The binder, a nanobody, covered a mostly helical surface of the PTS galactitol transporter subunit IIB from Chloroflexota. This surface centred on a helix with nonpolar residues at its start and charged ones farther along, and extended over a neighbouring strand.

Target sequence: MYKVKIIVVCGSGVAMAMHAAFKLREALEKEKLYVHIDGTGNNELASRIGSYDMVVSNAQVTVKTDKPVFSAIPLITGVGEKELLAQIVAKVKEIQEAKNGAK

Starting nanobody sequence: QVQLQESGGGLVQAGGSLRLSCAASGRDFTLLVMAWFRQTPGKEREFVAAISMKRGYTLYADSVKGRLTISRGNAKNTVSLQMNVLKPDDTAVYYCAATARVAGRLEEYWGQGTQVTVSS

Folding the sequences together gives this model.
């Protein structure tokens, strides 16, 4: 089973992105979706994004990419959290299915 | 309303070990996440490791995986960072950071930092 790789981007030194990452992991595990999540700063994203399937960020992502990018802000504030998590869950399932099918 | 205090920094030879600790104190808060960041002069702060206080989930930067371990401490509202096989590149000021719920709001707090120096 392919393990979807998510990179969580935090703005300069902000620990709140890590809280969002843990909420994301918990929500995905409730759906029995086991993923790989790493954290990074925004200035490192360009060099690291190639190794990941999806970006979740509390900062503006300026790197050009065709990979899914989601805001972490709803996970931090709680406003729109359920809707965001549903979108992320659906995208994780889509990527996992595509990767497993290509194998 | 929440104060973070780091301890355990110092001078160590390359290949050696240190254990950092961070304690959160204050009034009427719920600690959600604790994390370590580090900063060298002329560079931005760099994420090192984080742990969720309720579930114990951890995250690590690639540069420290396998060498540094974050864990919840024995005392309430504490975490530690066990640092093994230290390299000169690990030299930095290490900052404790936390996410806490205070008066229904999610707040972020930072410690003052502790110096770690790894000599070759």

All structures and effects described here came from computational prediction, and none was measured. Each variant was compared with the template, meaning the best design up to that point, from which it was made.

Variant 1 combined L32T in CDR1 with T58W in CDR2. Binder L32 had rested against target H19, and T58 had hydrogen-bonded through its backbone to target R25. The pair was predicted to be neutral, and the template was kept. T32 stayed against H19 and added a hydrogen bond to it, while W58 retained the bond to R25. A contact made by the main chain probably depended little on which side chain was attached.

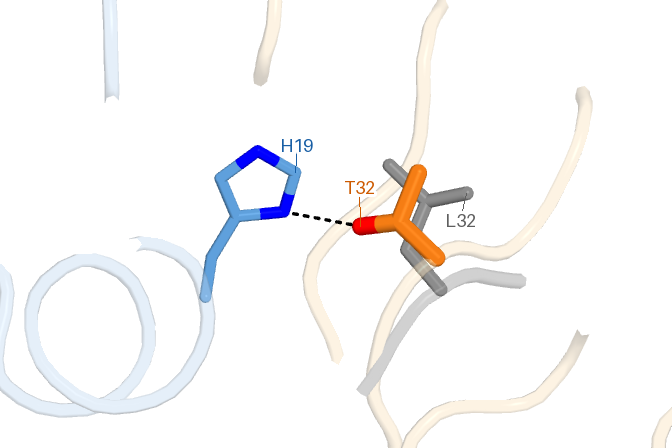
L32T beside target H19, with the old side chain in gray, the new one in orange and the target in blue. In every panel, a dashed line is a polar contact in that particular model; some don't hold up in repeat predictions, and the text doesn't count them.

Variant 2 carried T99V and L106H, both in CDR3. Binder T99 had touched target H19 and hydrogen-bonded to the backbone of target A15, while L106 had lain against target I76. The prediction was essentially unchanged, so neither mutation was retained. V99 contacted target A15, M16 and H19, and H106 met M16 in place of I76. Nonpolar contact may have made up for the missing hydrogen bond, although the two effects could not be separated.

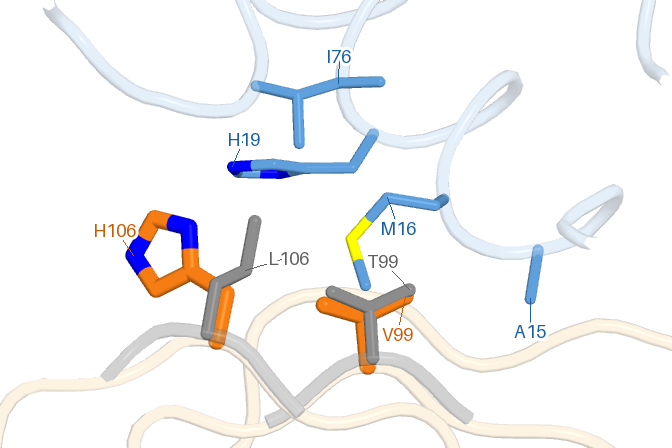
T99V and L106H with target A15, M16, H19 and I76.

In variant 3, A97D replaced a CDR3 alanine that had only grazed target A15. The mutation was predicted to be beneficial, and this design became the template. D97 sat against A15 and hydrogen-bonded to the backbone of target V14 and A15. Backbone NH groups in the first turn of a helix lack their usual partners, so a carboxylate probably suited this spot by capping them. Elsewhere, binder A35, E44 and R45 gained contacts with target A15, N43 and S12, respectively, while binder T99 lost its contacts with A15 and H19.

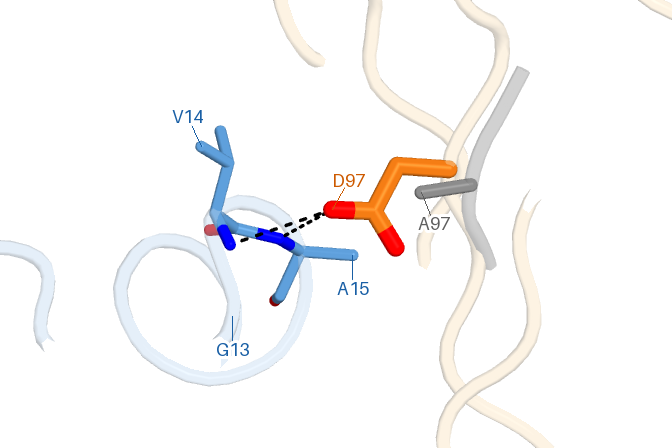
A97D with target G13, V14 and A15.

Variant 4 joined L32P in CDR1 to S52R in CDR2. In the template, binder L32 had made only glancing contact with target H19, and S52 had lain against target F22. The variant came out ahead in the prediction, and both mutations were carried forward. P32 settled against H19, and R52 kept the F22 contact while forming a salt bridge with target E26. Binder T99 also gained a hydrogen bond to H19. Arginine plausibly fitted because it can lie along an aromatic ring and still reach an acid, but this comparison could not assign the gain to either mutation.

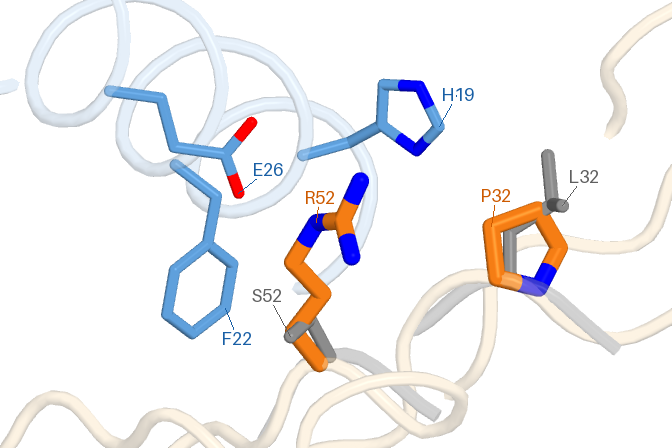
S52R and L32P with target H19, F22 and E26.

Variant 5 introduced R52T, exchanging the binder arginine that spanned target F22 and E26 for a short, branched residue. The predicted effect was strongly negative, and R52 was kept. The complex could not be modelled reliably, leaving no new contacts to inspect. Threonine presumably lacked the reach and charge to engage E26. Since serine had been accommodated here earlier, branching or the presence of binder P32 may also have mattered.

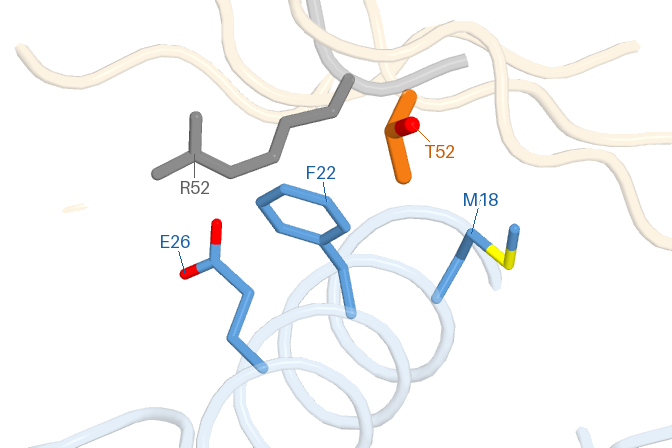
R52T with target M18, F22 and E26.

The mutation in variant 6, V33L, lengthened a CDR1 side chain that had nestled against target H19 and F22. It was predicted to be highly damaging and was discarded. No dependable placement of the nanobody emerged. Both residues are hydrophobic, so the likely difficulty was shape, with too little room against the helix for leucine.

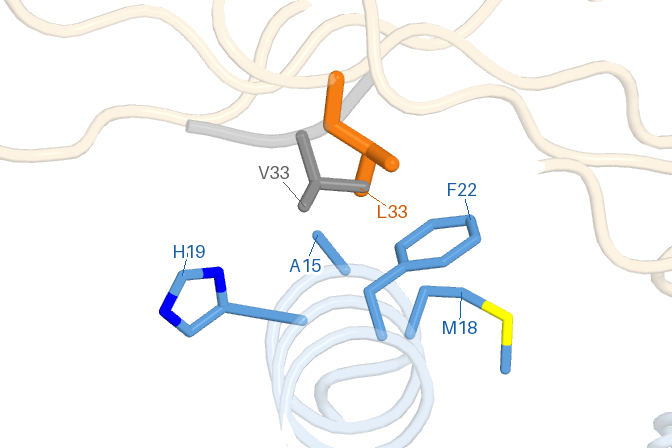
V33L with target A15, M18, H19 and F22.

In variant 7, L106G removed a CDR3 side chain that by then lay across target M16 and H19. This design fell far behind in the prediction, and the template stood. Its position on the target was uncertain. Glycine may have cost both side-chain contact and loop rigidity, a reading consistent with the earlier tolerance of a bulky histidine here alongside T99V.

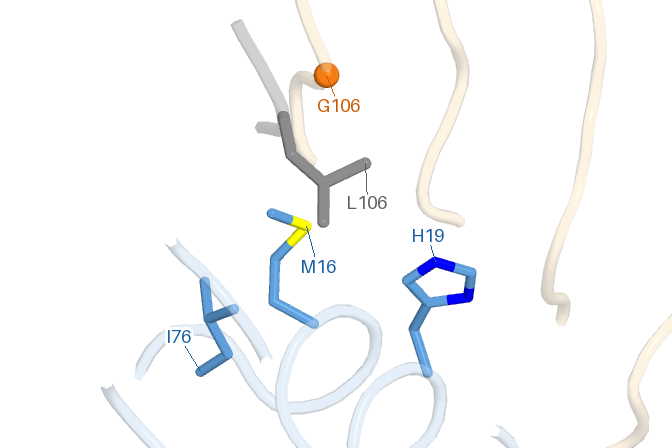
L106G with target M16, H19 and I76.

Variant 8 shortened a CDR3 acid through E108D. Binder E108 had contacted target G13, A15 and M16 and hydrogen-bonded to the backbone of V14, A15 and M16. The mutation was predicted to be severely deleterious and was not adopted. D108 kept only the contact with M16, and binder E44 lost contacts with target G41, N42 and N43. With the charge unchanged, the probable cause was that aspartate could not reach the backbone at the start of the helix.

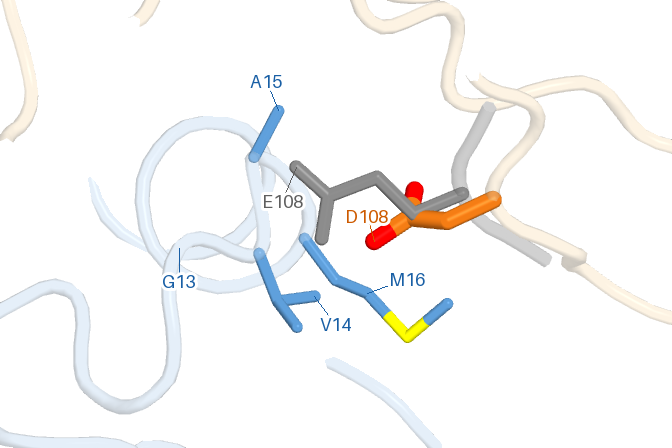
E108D with target G13, V14, A15 and M16.

With A50S, variant 9 added a hydroxyl to a CDR2 residue that had sat against target M18 and F22. A large negative effect was predicted, so alanine stayed. The modelled arrangement was too uncertain to show new contacts. Burying a hydroxyl without a partner is costly, and the methionine and phenylalanine probably offered neither a good partner nor spare room.

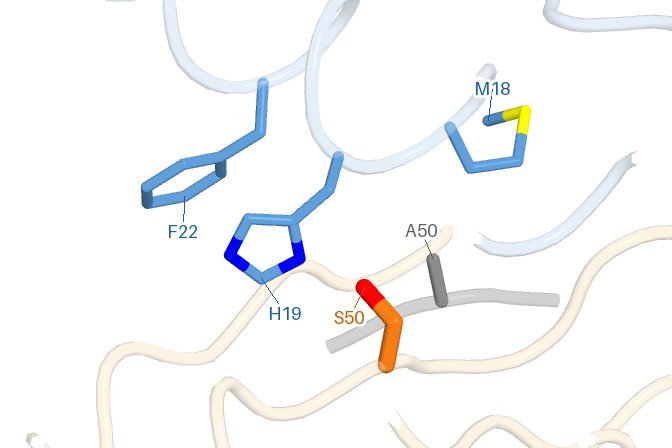
A50S with target M18, H19 and F22.

Variant 10 carried D97F, placing an aromatic ring where the binder aspartate had hydrogen-bonded to the backbone of target V14 and A15. It came out far behind the template in the prediction and was set aside. No trustworthy complex was obtained. Phenylalanine cannot cap a helix with its side chain, but neither could the original alanine, so crowding probably added to the loss of the hydrogen bonds.

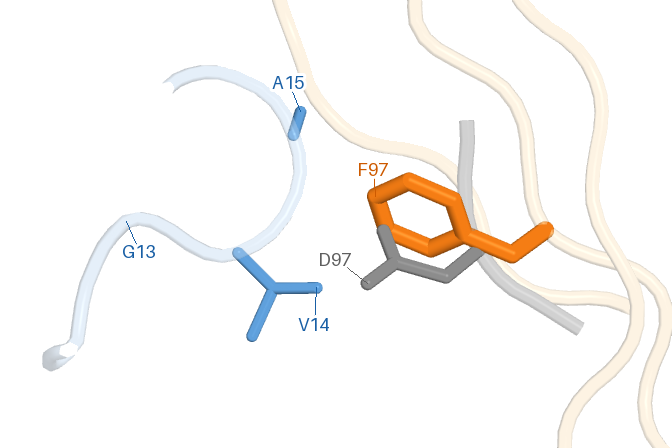
D97F with target G13, V14 and A15.

In variant 11, Y57D replaced a CDR2 tyrosine that by then only brushed target F22, R25 and E26. The mutation was predicted to be advantageous and entered the template. D57 rested against F22 and formed a salt bridge with R25. The gain may have reflected this charge pairing, the removal of a large and poorly engaged ring, or both.

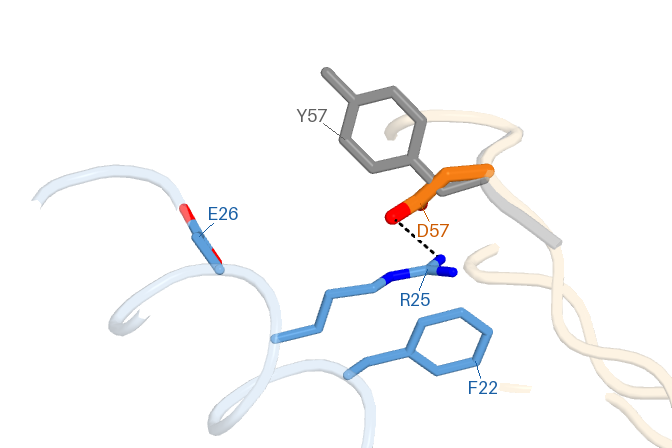
Y57D with target F22, R25 and E26.

Variant 12 introduced P32Q at the CDR1 proline that lay against target H19. The change was predicted to be tolerated without benefit, and proline was retained. Q32 also contacted H19, although binder T99 no longer pressed against that histidine. The rigid proline ring was apparently not required.

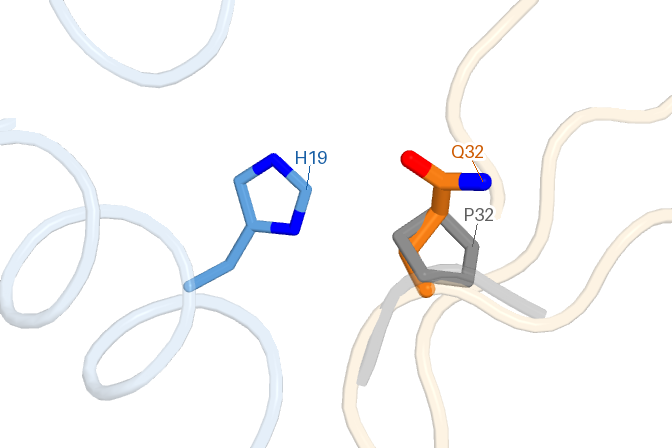
P32Q with target H19.

Variant 13 paired D57S with T99V. Binder D57 had touched target F22 and formed the salt bridge with R25, while T99 had contacted target A15, M16 and H19 and hydrogen-bonded to the histidine. Together they came out level in the prediction, leaving the template unchanged. S57 only skimmed F22, R25 and E26, and V99 kept A15 and M16. Binder R52 gained a hydrogen bond to H19, whereas binder P32 and L106 lost contact with it and D97 lost its bond to target V14. Unless the mutations offset each other, the R25 salt bridge was dispensable, and small size may have been what mattered at position 57.

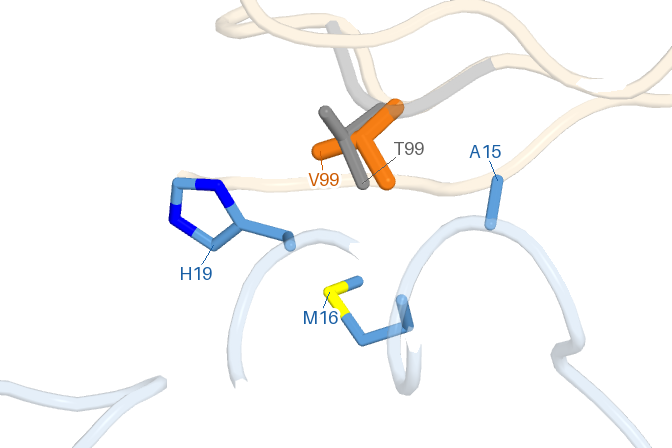
T99V with target A15, M16 and H19.

In variant 14, T58I altered the CDR2 residue whose backbone hydrogen-bonded to target R25. The predicted effect was negligible, and threonine was kept. I58 made the same bond, as tryptophan had, supporting the inference that this side chain contributed little to the interface.

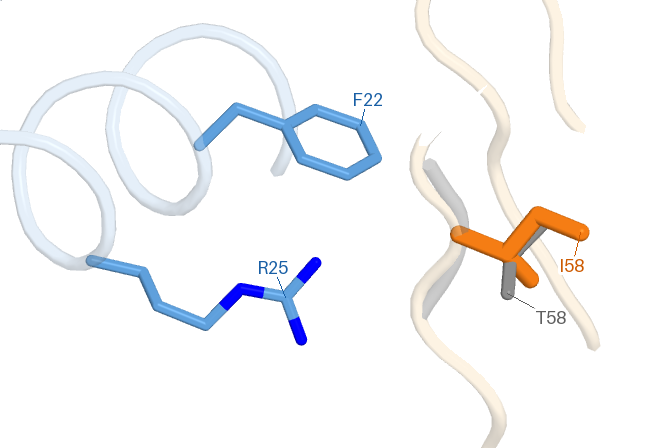
T58I with target F22 and R25.

Variant 15 carried T99L, enlarging the CDR3 residue that touched target A15, M16 and H19 and hydrogen-bonded to H19. The mutation was predicted to be neutral and was not carried forward. L99 contacted the same residues without the hydrogen bond. Binder P32 and L106 again lost contact with H19, and D97 lost its bond to target V14. The larger nonpolar surface may have balanced these losses.

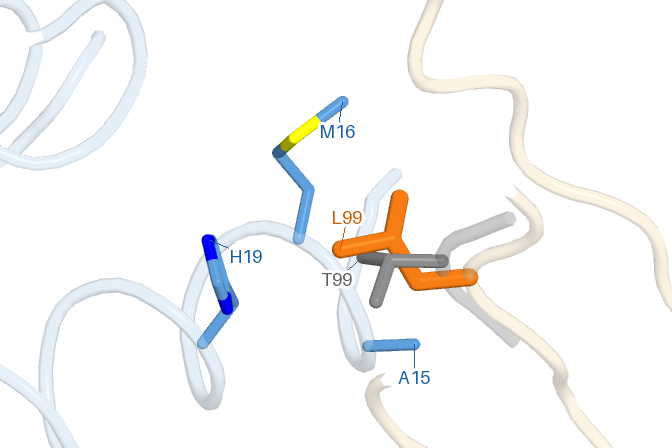
T99L with target A15, M16 and H19.

In variant 16, P32F put an aromatic residue in place of the CDR1 proline adjoining target H19. It was predicted to be strongly deleterious, and the template was kept. F32 made no consistent contact with the target. Binder F37 shifted from target V14 to C10 and A15, binder R55 gained a salt bridge with target E29, and binder A35 and E44 lost contacts with target A15 and G41. Because leucine, threonine and glutamine had all been accommodated here, the bulky ring probably failed to fit and shifted the nanobody.

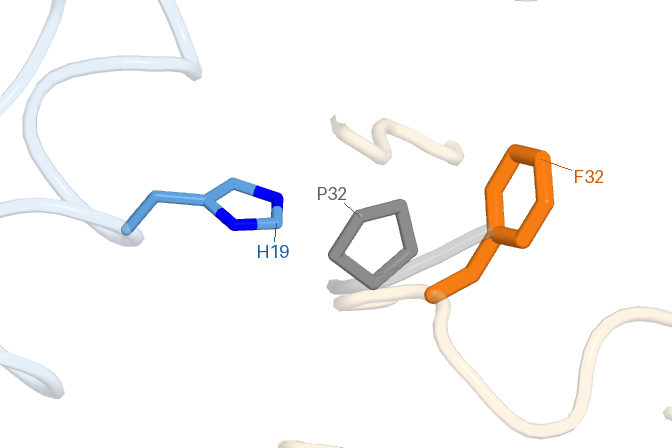
P32F with target H19.

The best design overall was variant 11, which carried L32P, S52R, Y57D and A97D. It came out far ahead of the starting nanobody in the prediction, with a confidently modelled interface.

Final nanobody sequence: QVQLQESGGGLVQAGGSLRLSCAASGRDFTLPVMAWFRQTPGKEREFVAAIRMKRGDTLYADSVKGRLTISRGNAKNTVSLQMNVLKPDDTAVYYCDATARVAGRLEEYWGQGTQVTVSS

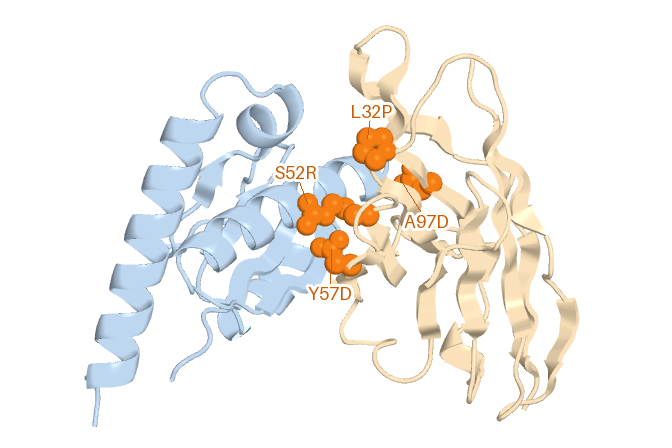
The final complex, with the target in pale blue, the binder in pale orange and the side chains that differ from the start as orange spheres.

Taken together, the predictions favored a binder that matched each part of the target helix. At its start, the backbone of target V14, A15 and M16 was best met by carboxylates, with aspartate at binder position 97 and the longer glutamate at 108. Along target M16, M18, H19 and F22, they favored close nonpolar contact from binder V33 and A50 and a substantial side chain at 106. Farther along, they favored a long, positive residue at binder position 52 facing target E26, and a small polar one at 57 near target R25. Binder F37, F47 and L59 added hydrophobic contact, and R55 also paired with E26, but these were never varied.

Binder positions 58 and 99 accepted the replacements tried, and position 32 accepted the nonaromatic ones. The changes to avoid, according to the predictions, were phenylalanine at 32 or 97, extra length at 33, a hydroxyl at 50, threonine at 52, glycine at 106 and a shorter acid at 108.